# Pairing a small helical binder with a mixed patch on Acyl-CoA thioesterase-1

The target is Acyl-CoA thioesterase-1 from Oceanospirillales, an enzyme that cleaves the thioester bond of acyl-CoA molecules. The site poses a mixed chemical problem. Greasy and aromatic side chains sit close to positively charged ones, and stretches of backbone offer hydrogen bonds. A binder must cover the first, balance the second and satisfy the third, all with one small surface. Structures and outcomes alike are computed here; none is measured.

Target sequence: MQKPIAKQRNHPWWRQWILYFGLPLMILAYTYSCSVASTPESLPQEGNILVLGDSLSAAYGIAPESGWVALLQTHLQEFGYAHQVVNASISGETTGGGLVRLPALLRQHRPVLVLVELGGNDGLRGLPPVAIRNNLAQILQLTQEAGAQAMLLGIYLPPNYGEIYTQKFANIYPELANQYDVPVIPFILAGIADQPESGLMQEDGIHPTQDAQPKILDNIWPHLHMLLP

Starting binder, an 83-residue minibinder: MTEEQIKKARKVLKEMKEEAKEEGESFLGVFPEVLQEMTKEEAEFFKKYFEYLENKGDFELLDKDEIEILKDWVEEKLKKLDE

In silico complex, binder last:
């Protein structure tokens, strides 16, 4: 399987030549002012990918080697990447708990990328959306200050939490991704939790089955693969 | 709402928040259970109080998002009671 067409992503210098020679100075200044898209820099050729998550990443109720995080490590190796996945996920973890642990994890593992999969337990407990948002923002800030890239892995809450709460919760992830210029997957359980009768959720209706884990990875991999060298 | 109704609602709200905190819970986490047991008259009272807070911009005890969420929950309860 060939990667998507990604040629020319490493040649921004030729665009500067075209703009300088082919455009008025005002148009060049306008392009700099209106250009919001800088291609995210590729990750280094090696380094740790830290997963800071909750039960969805801690393989709750399934064999650990079957969890999507373990499958990611295998997938990286199959594609010839040298990166190592460090799973620091804890079942039941909140954004506040993850925030408290993050500085030590950054020092210990010195990751090149942090996958942030938190907020679900906060939402299930009814924490105010602003509190959840502030904790995730601080996680992104600390990650970027440590020189690592971050990616947000979002979820939706069950609809019985009401339209306003669930909408405000779900919006946290894309809003923060835009604010901090990081990749986001708004709903990592797409095709899983949103398909009743799929059999891909455990009996609690909250946690995915073992059979769901490859689909979770499929939701994440295209976005993560774009960051890989 | 009268000044006395506002004072009563504020006191009740503060007491609910303190009780939630003592149990290690958030106010939004406990309010649905409280709302489940409210009478129609009690739910209408809190709907008016949350509207009052929003109109006055009084966000000392509840922020703007919390007020919107709580109004939505109370309105849904009242809608079900009218069915």
């Amino acid at each position: 399987m060939q990667k998507p067409i990604a040629k020319q992503r490493n040649h921004p210098w030729w665009r500067q030549w075209i703009l300088y020679f082919g455009l008025p100075l005002m148009i060049l200044a306008y392009t700099y002012s209106c250009s919001v898209a800088s291609t995210p820099e590729s990750l280094p050729q090696e380094g740790n990918i830290l997963v800071l998550g909750d039960s969805l990443s801690a393989a709750y109720g399934i064999a650990p080697e079957s969890g999507w995080v373990a499958l990611l490590q295998t997938h990286l190796q199959e594609f010839g990447y040298a990166h190592q996945v460090v799973n620091a996920s804890i079942s039941g973890e909140t954004t506040g708990g993850g925030l408290v642990r993050l500085p030590a994890l950054l020092r210990q593992h010195r990751p090149v990328l942090v996958l942030v999969e938190l907020g679900g337990n906060d939402g299930l407990r009814g924490l105010p959306p602003v509190a959840i948002r502030n904790n995730l923002a601080q996680i992104l800030q600390l990650t970027q200050e440590a020189g690592a890239q971050a990616m947000l892995l979002g979820i939706y809450l069950p609809p019985n939490y009401g339209e306003i709460y669930t909408q405000k919760f779900a919006n946290i992830y894309p809003e923060l991704a835009n604010q901090y210029d990081v990749p986001v997957i708004p709903f990592i359980l797409a095709g899983i939790a949103d398909q009743p009768e799929s059999g891909l959720m455990q009996e609690d209706g909250i946690h995915p089955t073992q059979d769901a884990q490859p689909k979770i990875l499929d939701n994440i991999w295209p976005h993560l693969h774009m960051l890989l060298p | 709402m009268t000044e006395e109704q506002i004072k009563k609602a504020r006191k009740v709200l503060k007491e609910m928040k303190e009780e939630a905190k003592e149990e290690g819970e958030s106010f939004l986490g406990v309010f649905p259970e409280v709302l489940q047991e409210m009478t129609k008259e009690e739910a209408e009272f809190f709907k008016k109080y949350f509207e009052y807070l929003e109109n006055k911009g009084d966000f000392e005890l509840l922020d703007k998002d919390e007020i919107e969420i709580l109004k939505d929950w109370v309105e849904e309860k009242l809608k079900k009671l009218d069915e």

## The starting interface

The target contributes two segments. One runs from Arg125 through Gly126, Leu127, Pro128 and Pro129 to Val130; the other runs from Asn160 to Lys168 and includes Tyr161, Ile164 and Tyr165. The binder meets them with a loop (Gly24, Ser26), helix 2 (Leu28) and helix 4 (Asp65, Glu66, Glu68, Ile69, Asp72, Trp73). This design is the first incumbent, and each candidate below is compared with the incumbent of its moment.

## Helix 4 against the target's 160s segment

The first candidate carries one substitution, tryptophan 73 to leucine. Predicted binding is reduced, and the incumbent stays. In the incumbent, Trp73 lies against the target's Tyr165, and its side chain hydrogen-bonds to the backbone of Tyr161. With leucine, the model finds no reliable placement, so there are no new contacts to compare. A likely reason is that leucine has neither an aromatic ring nor a polar group.

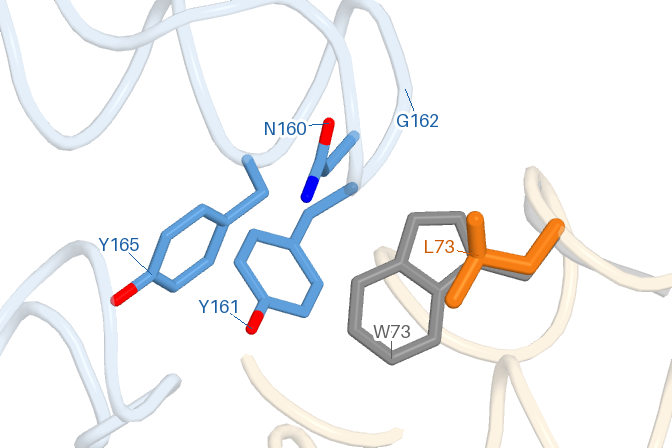
Tryptophan 73 to leucine in close-up, old side chain gray and new one orange, with the target's Asn160, Tyr161, Gly162 and Tyr165 in blue. Dashes in these pictures mark polar contacts in a single prediction; the text goes by what most predictions agree on, which may be fewer bonds.

The next substitution is aspartate 72 to serine. It is expected to be a weaker binder than the incumbent, which is kept. Asp72 rests against the target's Ile164, and its side chain hydrogen-bonds to that residue's backbone. The serine version yields no trustworthy pose. Serine can still hydrogen-bond, but it is smaller and uncharged, and either difference may matter.

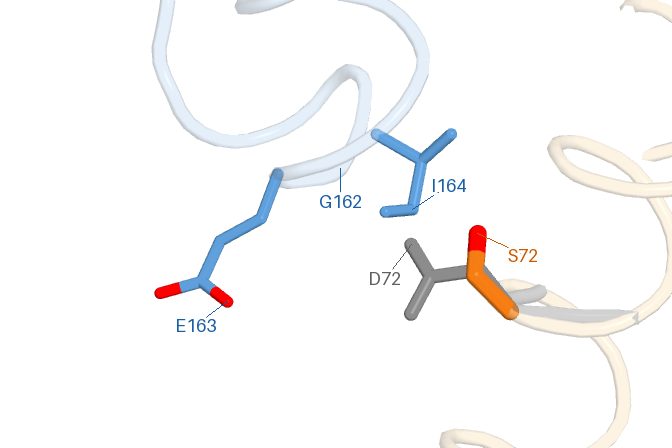
Aspartate 72 to serine, the variant laid onto the earlier design's pose, with the target's Gly162, Glu163 and Ile164.

## Helix 2, the loop and the charged face of helix 4

A third candidate pairs leucine 28 to valine with tryptophan 73 to tyrosine. The modelled interaction gets weaker, and neither change is kept. Leu28, on helix 2, covers the target's Gly126 and Tyr165, while Trp73 makes the contacts already described. The new complex is not placed with confidence. Both replacements are smaller than the originals, which may leave the surface less well filled, but the pair cannot be separated.

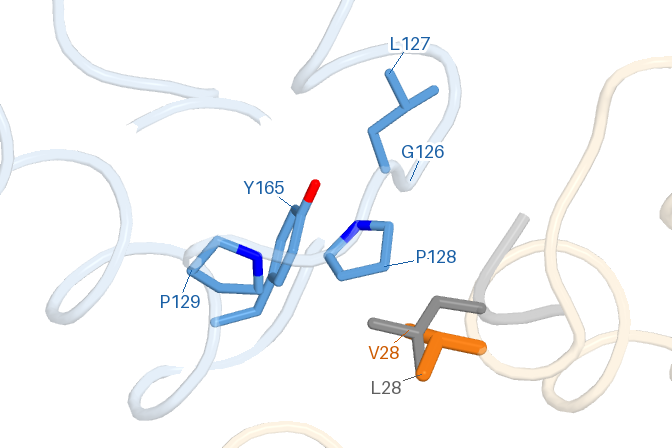
Leucine 28 to valine, the variant laid onto the earlier design's pose, with the target's Gly126, Leu127, Pro128, Pro129 and Tyr165.

Now two neighbours on helix 4 change together: aspartate 65 to glutamine and glutamate 66 to arginine. Predicted binding is reduced, so the incumbent stands. Asp65 forms a salt bridge with the target's Lys168, and Glu66 lies against Pro128. The model cannot settle the altered binder on the site. Neutral glutamine cannot form a salt bridge with Lys168, a plausible cost, though the arginine may share the blame.

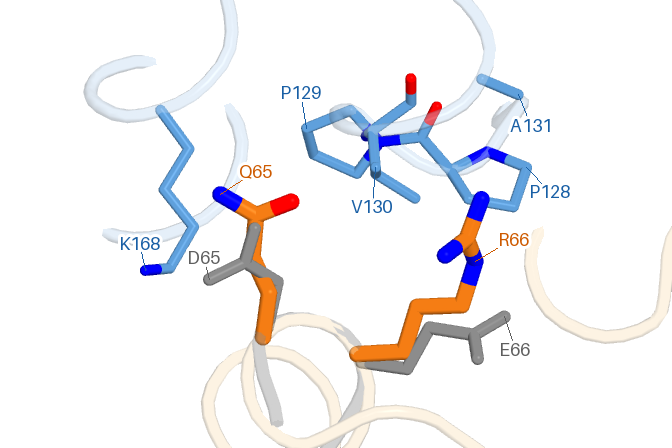
Aspartate 65 to glutamine and glutamate 66 to arginine, the variant laid onto the earlier design's pose, with the target's Pro128, Pro129, Val130, Ala131 and Lys168.

The following candidate combines serine 26 to proline in the loop with glutamate 68 to asparagine on helix 4. It is predicted to bind less well, and the incumbent is unchanged. Ser26 hydrogen-bonds through its side chain to the backbone of the target's Arg125 and Gly126 and touches Leu127; Glu68 forms a second salt bridge with Lys168. No dependable pose emerges. Asparagine gives up the charge that pairs with Lys168, and proline gives up the serine's hydrogen-bonding group, so either could contribute.

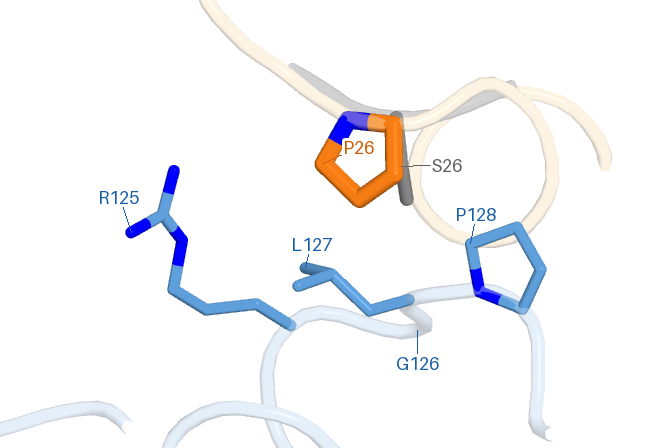
Serine 26 to proline, the variant laid onto the earlier design's pose, with the target's Arg125, Gly126, Leu127 and Pro128.

Position 72 returns with aspartate 72 to asparagine, alone. Again the candidate is expected to be a weaker binder, and aspartate remains. The contacts at stake are the same hydrogen bond to the backbone of the target's Ile164 and the packing beside it, and again the pose is uncertain. Asparagine is close to aspartate in size and can hydrogen-bond, so the missing negative charge is the natural suspect.

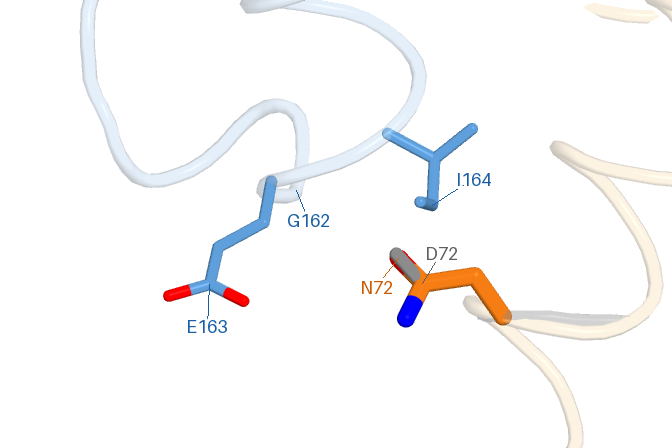
Aspartate 72 to asparagine, the variant laid onto the earlier design's pose, with the target's Gly162, Glu163 and Ile164.

Position 73 is also revisited, with tryptophan 73 to proline as the only substitution. The modelled interaction weakens, and tryptophan is retained. Its contacts with the target's Tyr161 backbone and Tyr165 have no confident counterpart in the variant. Proline fits poorly within a helix and offers no aromatic surface, which is probably reason enough.

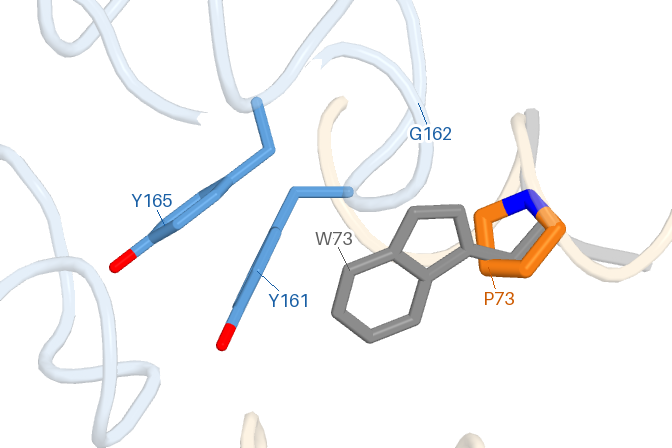
Tryptophan 73 to proline, the variant laid onto the earlier design's pose, with the target's Tyr161, Gly162 and Tyr165.

A broader candidate makes four substitutions: serine 26 to leucine, aspartate 65 to arginine, glutamate 68 to aspartate and tryptophan 73 to phenylalanine. Predicted binding is reduced, and none is carried forward. Together these positions supply the loop's hydrogen bonds, both salt bridges to the target's Lys168 and the tryptophan's contacts. The model gives no firm pose to replace them. Arginine at 65 would set positive charge near Lys168, a likely penalty, but four simultaneous changes prevent any firm assignment.

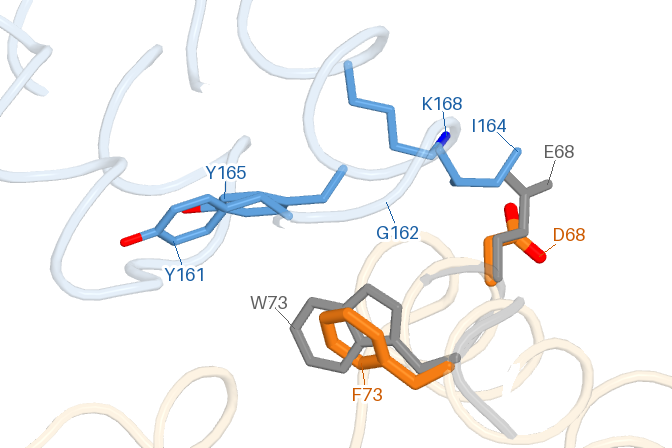
Tryptophan 73 to phenylalanine and glutamate 68 to aspartate, the variant laid onto the earlier design's pose, with the target's Tyr161, Gly162, Ile164, Tyr165 and Lys168.

## The middle of helix 2

Attention moves to a position with no steady target contact, in the single substitution proline 32 to phenylalanine. Predicted binding is greatly improved, and this candidate becomes the incumbent. Phe32 now lies against the target's Tyr161. The pose shifts: Leu28 gains Pro128, Glu68 gains Ile164, and both Asp65 and Glu68 lose their packing on Lys168. A large aromatic side chain plausibly suits a tyrosine neighbour, and the gain belongs to this one change, including the shift that accompanies it.

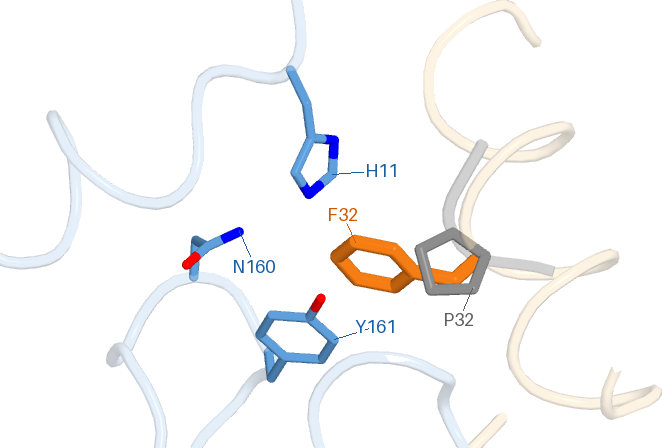
Proline 32 to phenylalanine, the old binder laid onto the new pose, with the target's His11, Asn160 and Tyr161.

The same position is tested again, phenylalanine 32 to methionine. This is expected to be a weaker binder, so phenylalanine stays. Methionine still touches the target's Tyr161; in the shifted pose Ser26 gains a hydrogen bond to the backbone of Arg125, while Leu28 loses Pro128. Methionine is greasy but not aromatic, which may make it the poorer partner for Tyr161.

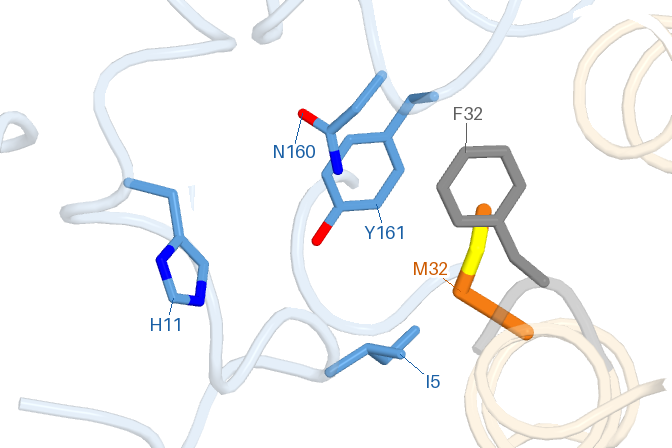
Phenylalanine 32 to methionine, with the target's Ile5, His11, Asn160 and Tyr161.

## Loop and helix 4 in combination

Four substitutions arrive together: serine 26 to aspartate, glutamate 33 to tyrosine, aspartate 65 to tryptophan and lysine 80 to aspartate. Predicted binding falls sharply, and the incumbent holds. Ser26 had been hydrogen-bonding to the backbone of the target's Gly126 and touching Leu127, and Asp65 had been paired with Lys168; residues 33 and 80 had no steady contact. The variant has no reliable pose. Tryptophan at 65 cannot replace the lost negative charge, one possible cause among four changes.

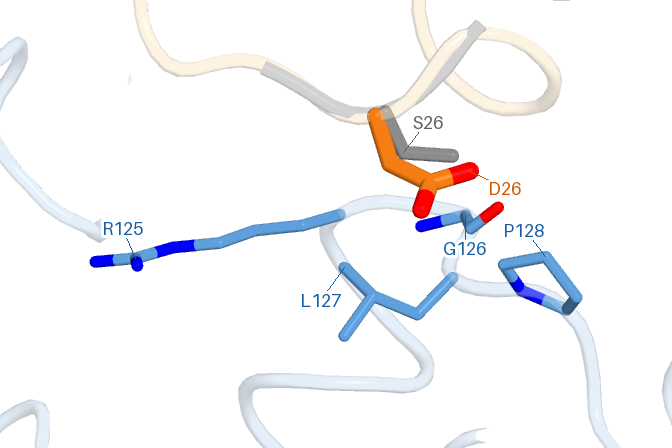
Serine 26 to aspartate, the variant laid onto the earlier design's pose, with the target's Arg125, Gly126, Leu127 and Pro128.

Next come phenylalanine 45 to leucine, on helix 3, and aspartate 65 to glutamate. Predicted binding is improved, and both changes enter the incumbent. Residue 45 has no steady target contact before or after. At 65, the salt bridge with the target's Lys168 gives way to packing against Pro129, Val130 and Lys168, plus a side-chain hydrogen bond to the backbone of Val130. Glutamate keeps the charge and is longer, which may explain the wider contact; whether it explains the improvement is unresolved, since the two changes came together.

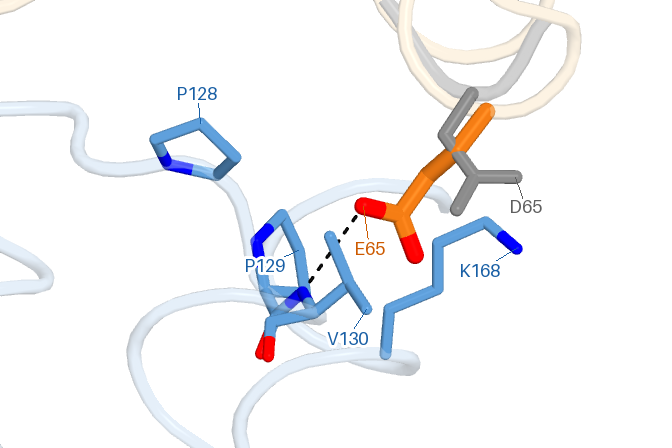
Aspartate 65 to glutamate, with the target's Pro128, Pro129, Val130 and Lys168.

Another set of four follows: leucine 28 to alanine, glutamate 37 to lysine, glutamate 65 to lysine and isoleucine 69 to lysine. The modelled interaction becomes much weaker, and all four are dropped. Leu28 had covered the target's Pro128, Glu65 had made the contacts just described, and Ile69 had packed against Pro129, Tyr165 and Lys168; Glu37 had no steady contact. The new pose is not credible enough to read. Added lysines near the target's own Lys168 would be expected to repel it, though the shares remain unknown.

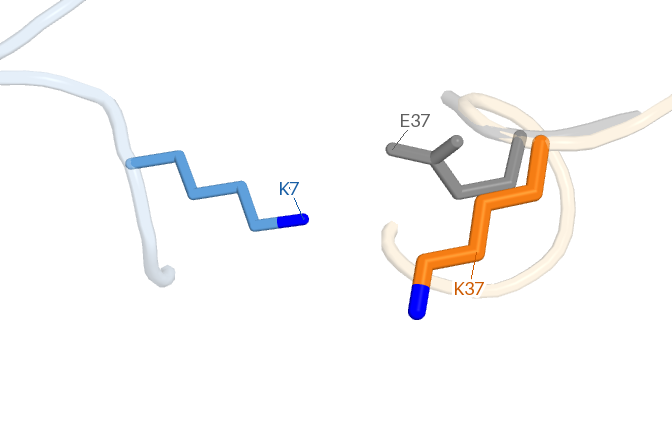
Glutamate 37 to lysine, the variant laid onto the earlier design's pose, with the target's Lys7.

## The loop beside Arg125

A further candidate combines lysine 14 to leucine, serine 26 to proline, glutamate 37 to asparagine and aspartate 82 to glutamate. Predicted binding is improved, and all four are carried forward. Only residue 26 has steady target contacts: serine's hydrogen bond to the backbone of Gly126 disappears, while proline packs against Arg125, Gly126 and Leu127. As the pose shifts, Gly24's backbone hydrogen-bonds to Arg125, and the binder's Glu25 forms a salt bridge with it. Proline's nonpolar surface may suit Leu127, but no single substitution can claim the gain.

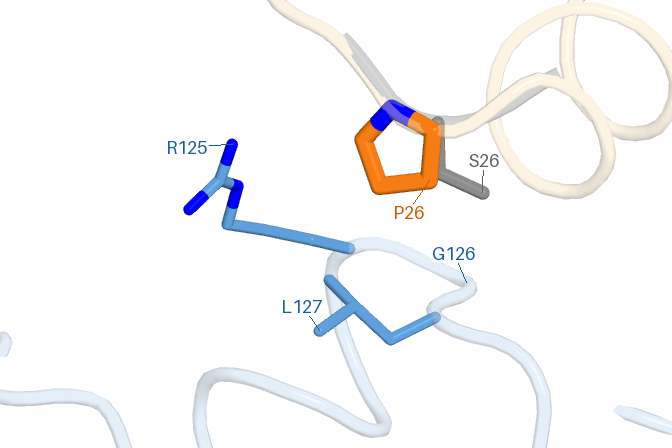
Serine 26 to proline, the old binder laid onto the new pose, with the target's Arg125, Gly126 and Leu127.

Helix 2 then changes at two places, glycine 29 to serine and phenylalanine 32 to methionine. The candidate is predicted to be a much weaker binder, and the incumbent remains. Residue 29 makes only slight contact with the target's Arg125 and Gly126 either way. Met32 touches Trp13 as well as Tyr161, and Leu28 gains Gly126 and Tyr165, but the Gly24 and Glu25 links to Arg125 vanish, as does Glu68's contact with Ile164. Losing the charge pairing at Arg125 may be part of the cost.

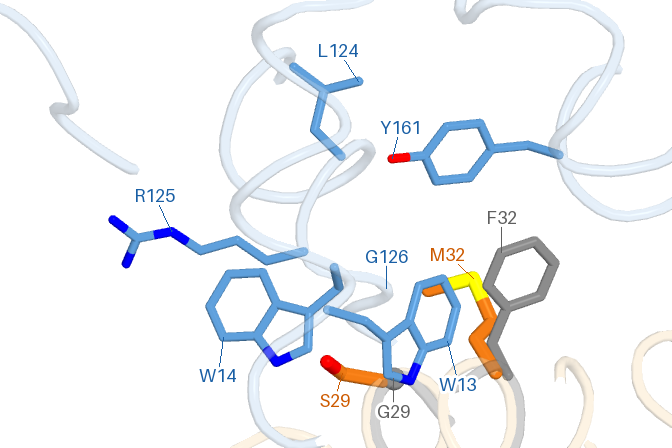
Phenylalanine 32 to methionine and glycine 29 to serine, the old binder laid onto the new pose, with the target's Trp13, Trp14, Leu124, Arg125, Gly126 and Tyr161.

One more set covers glutamate 25 to aspartate, glutamate 65 to aspartate, lysine 71 to aspartate and glutamate 76 to leucine. Predicted binding is essentially unchanged, and the incumbent is kept. Asp25 makes only slight contact with the target's Arg125, and Gly24's hydrogen bond there is lost. Asp65 regains a salt bridge with Lys168 but gives up Pro129 and the Val130 backbone, while Leu28 gains Gly126. Residue 71 has no steady contact, and residue 76 only grazes Gly162 in both versions. Gains and losses may offset one another, though the contacts do not prove it.

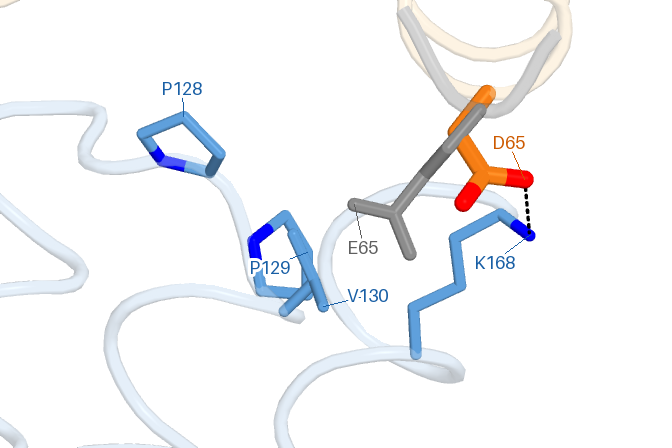
Glutamate 65 to aspartate, with the target's Pro128, Pro129, Val130 and Lys168.

## The best design and what this target wants

The best design overall is the incumbent that combines phenylalanine 32, leucine 45 and glutamate 65 with leucine 14, proline 26, asparagine 37 and glutamate 82. It is predicted to bind far more strongly than the starting binder.

Final binder sequence: MTEEQIKKARKVLLEMKEEAKEEGEPFLGVFFEVLQNMTKEEAELFKKYFEYLENKGDFELLDKEEIEILKDWVEEKLKKLEE

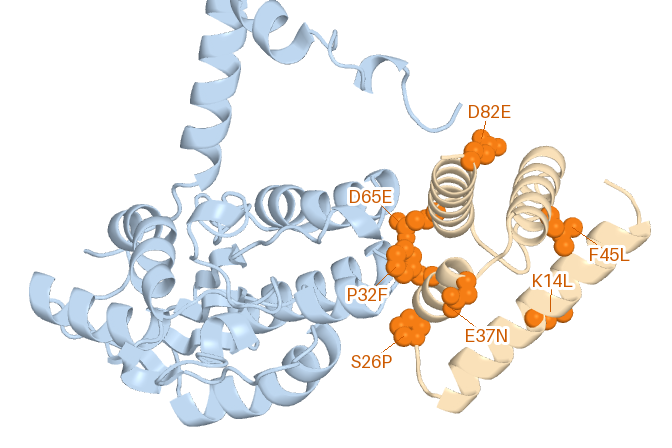
The whole final complex, target pale blue and binder pale orange, with the side chains that differ from the start as orange spheres.

The predictions favor an aromatic side chain at binder position 32, facing the target's Tyr161. This is the clearest lesson: phenylalanine far outperforms proline there, and methionine alone is a step back. Tryptophan at 73 should stay, since leucine and proline each weaken the predicted interaction alone, and tyrosine and phenylalanine fare no better in mixed sets. Aspartate at 72 also merits keeping, because neither serine nor asparagine replaces it successfully.

Near the target's Lys168, the predictions favor acids at 65 and 68. Glutamate and aspartate at 65 are not clearly separated, but every set that places a neutral or positive residue there does worse. Leu28 and Ile69 supply greasy contact, and the sets that shrink the first or charge the second lose ground, though never in isolation. Near Arg125, an acid at 25 and proline at 26 accompany the best prediction, yet proline also appears in a weaker early pair, so its value may depend on its surroundings. Above all, avoid extra positive charge facing Lys168 and the loss of aromatic surface near Tyr161 and Tyr165.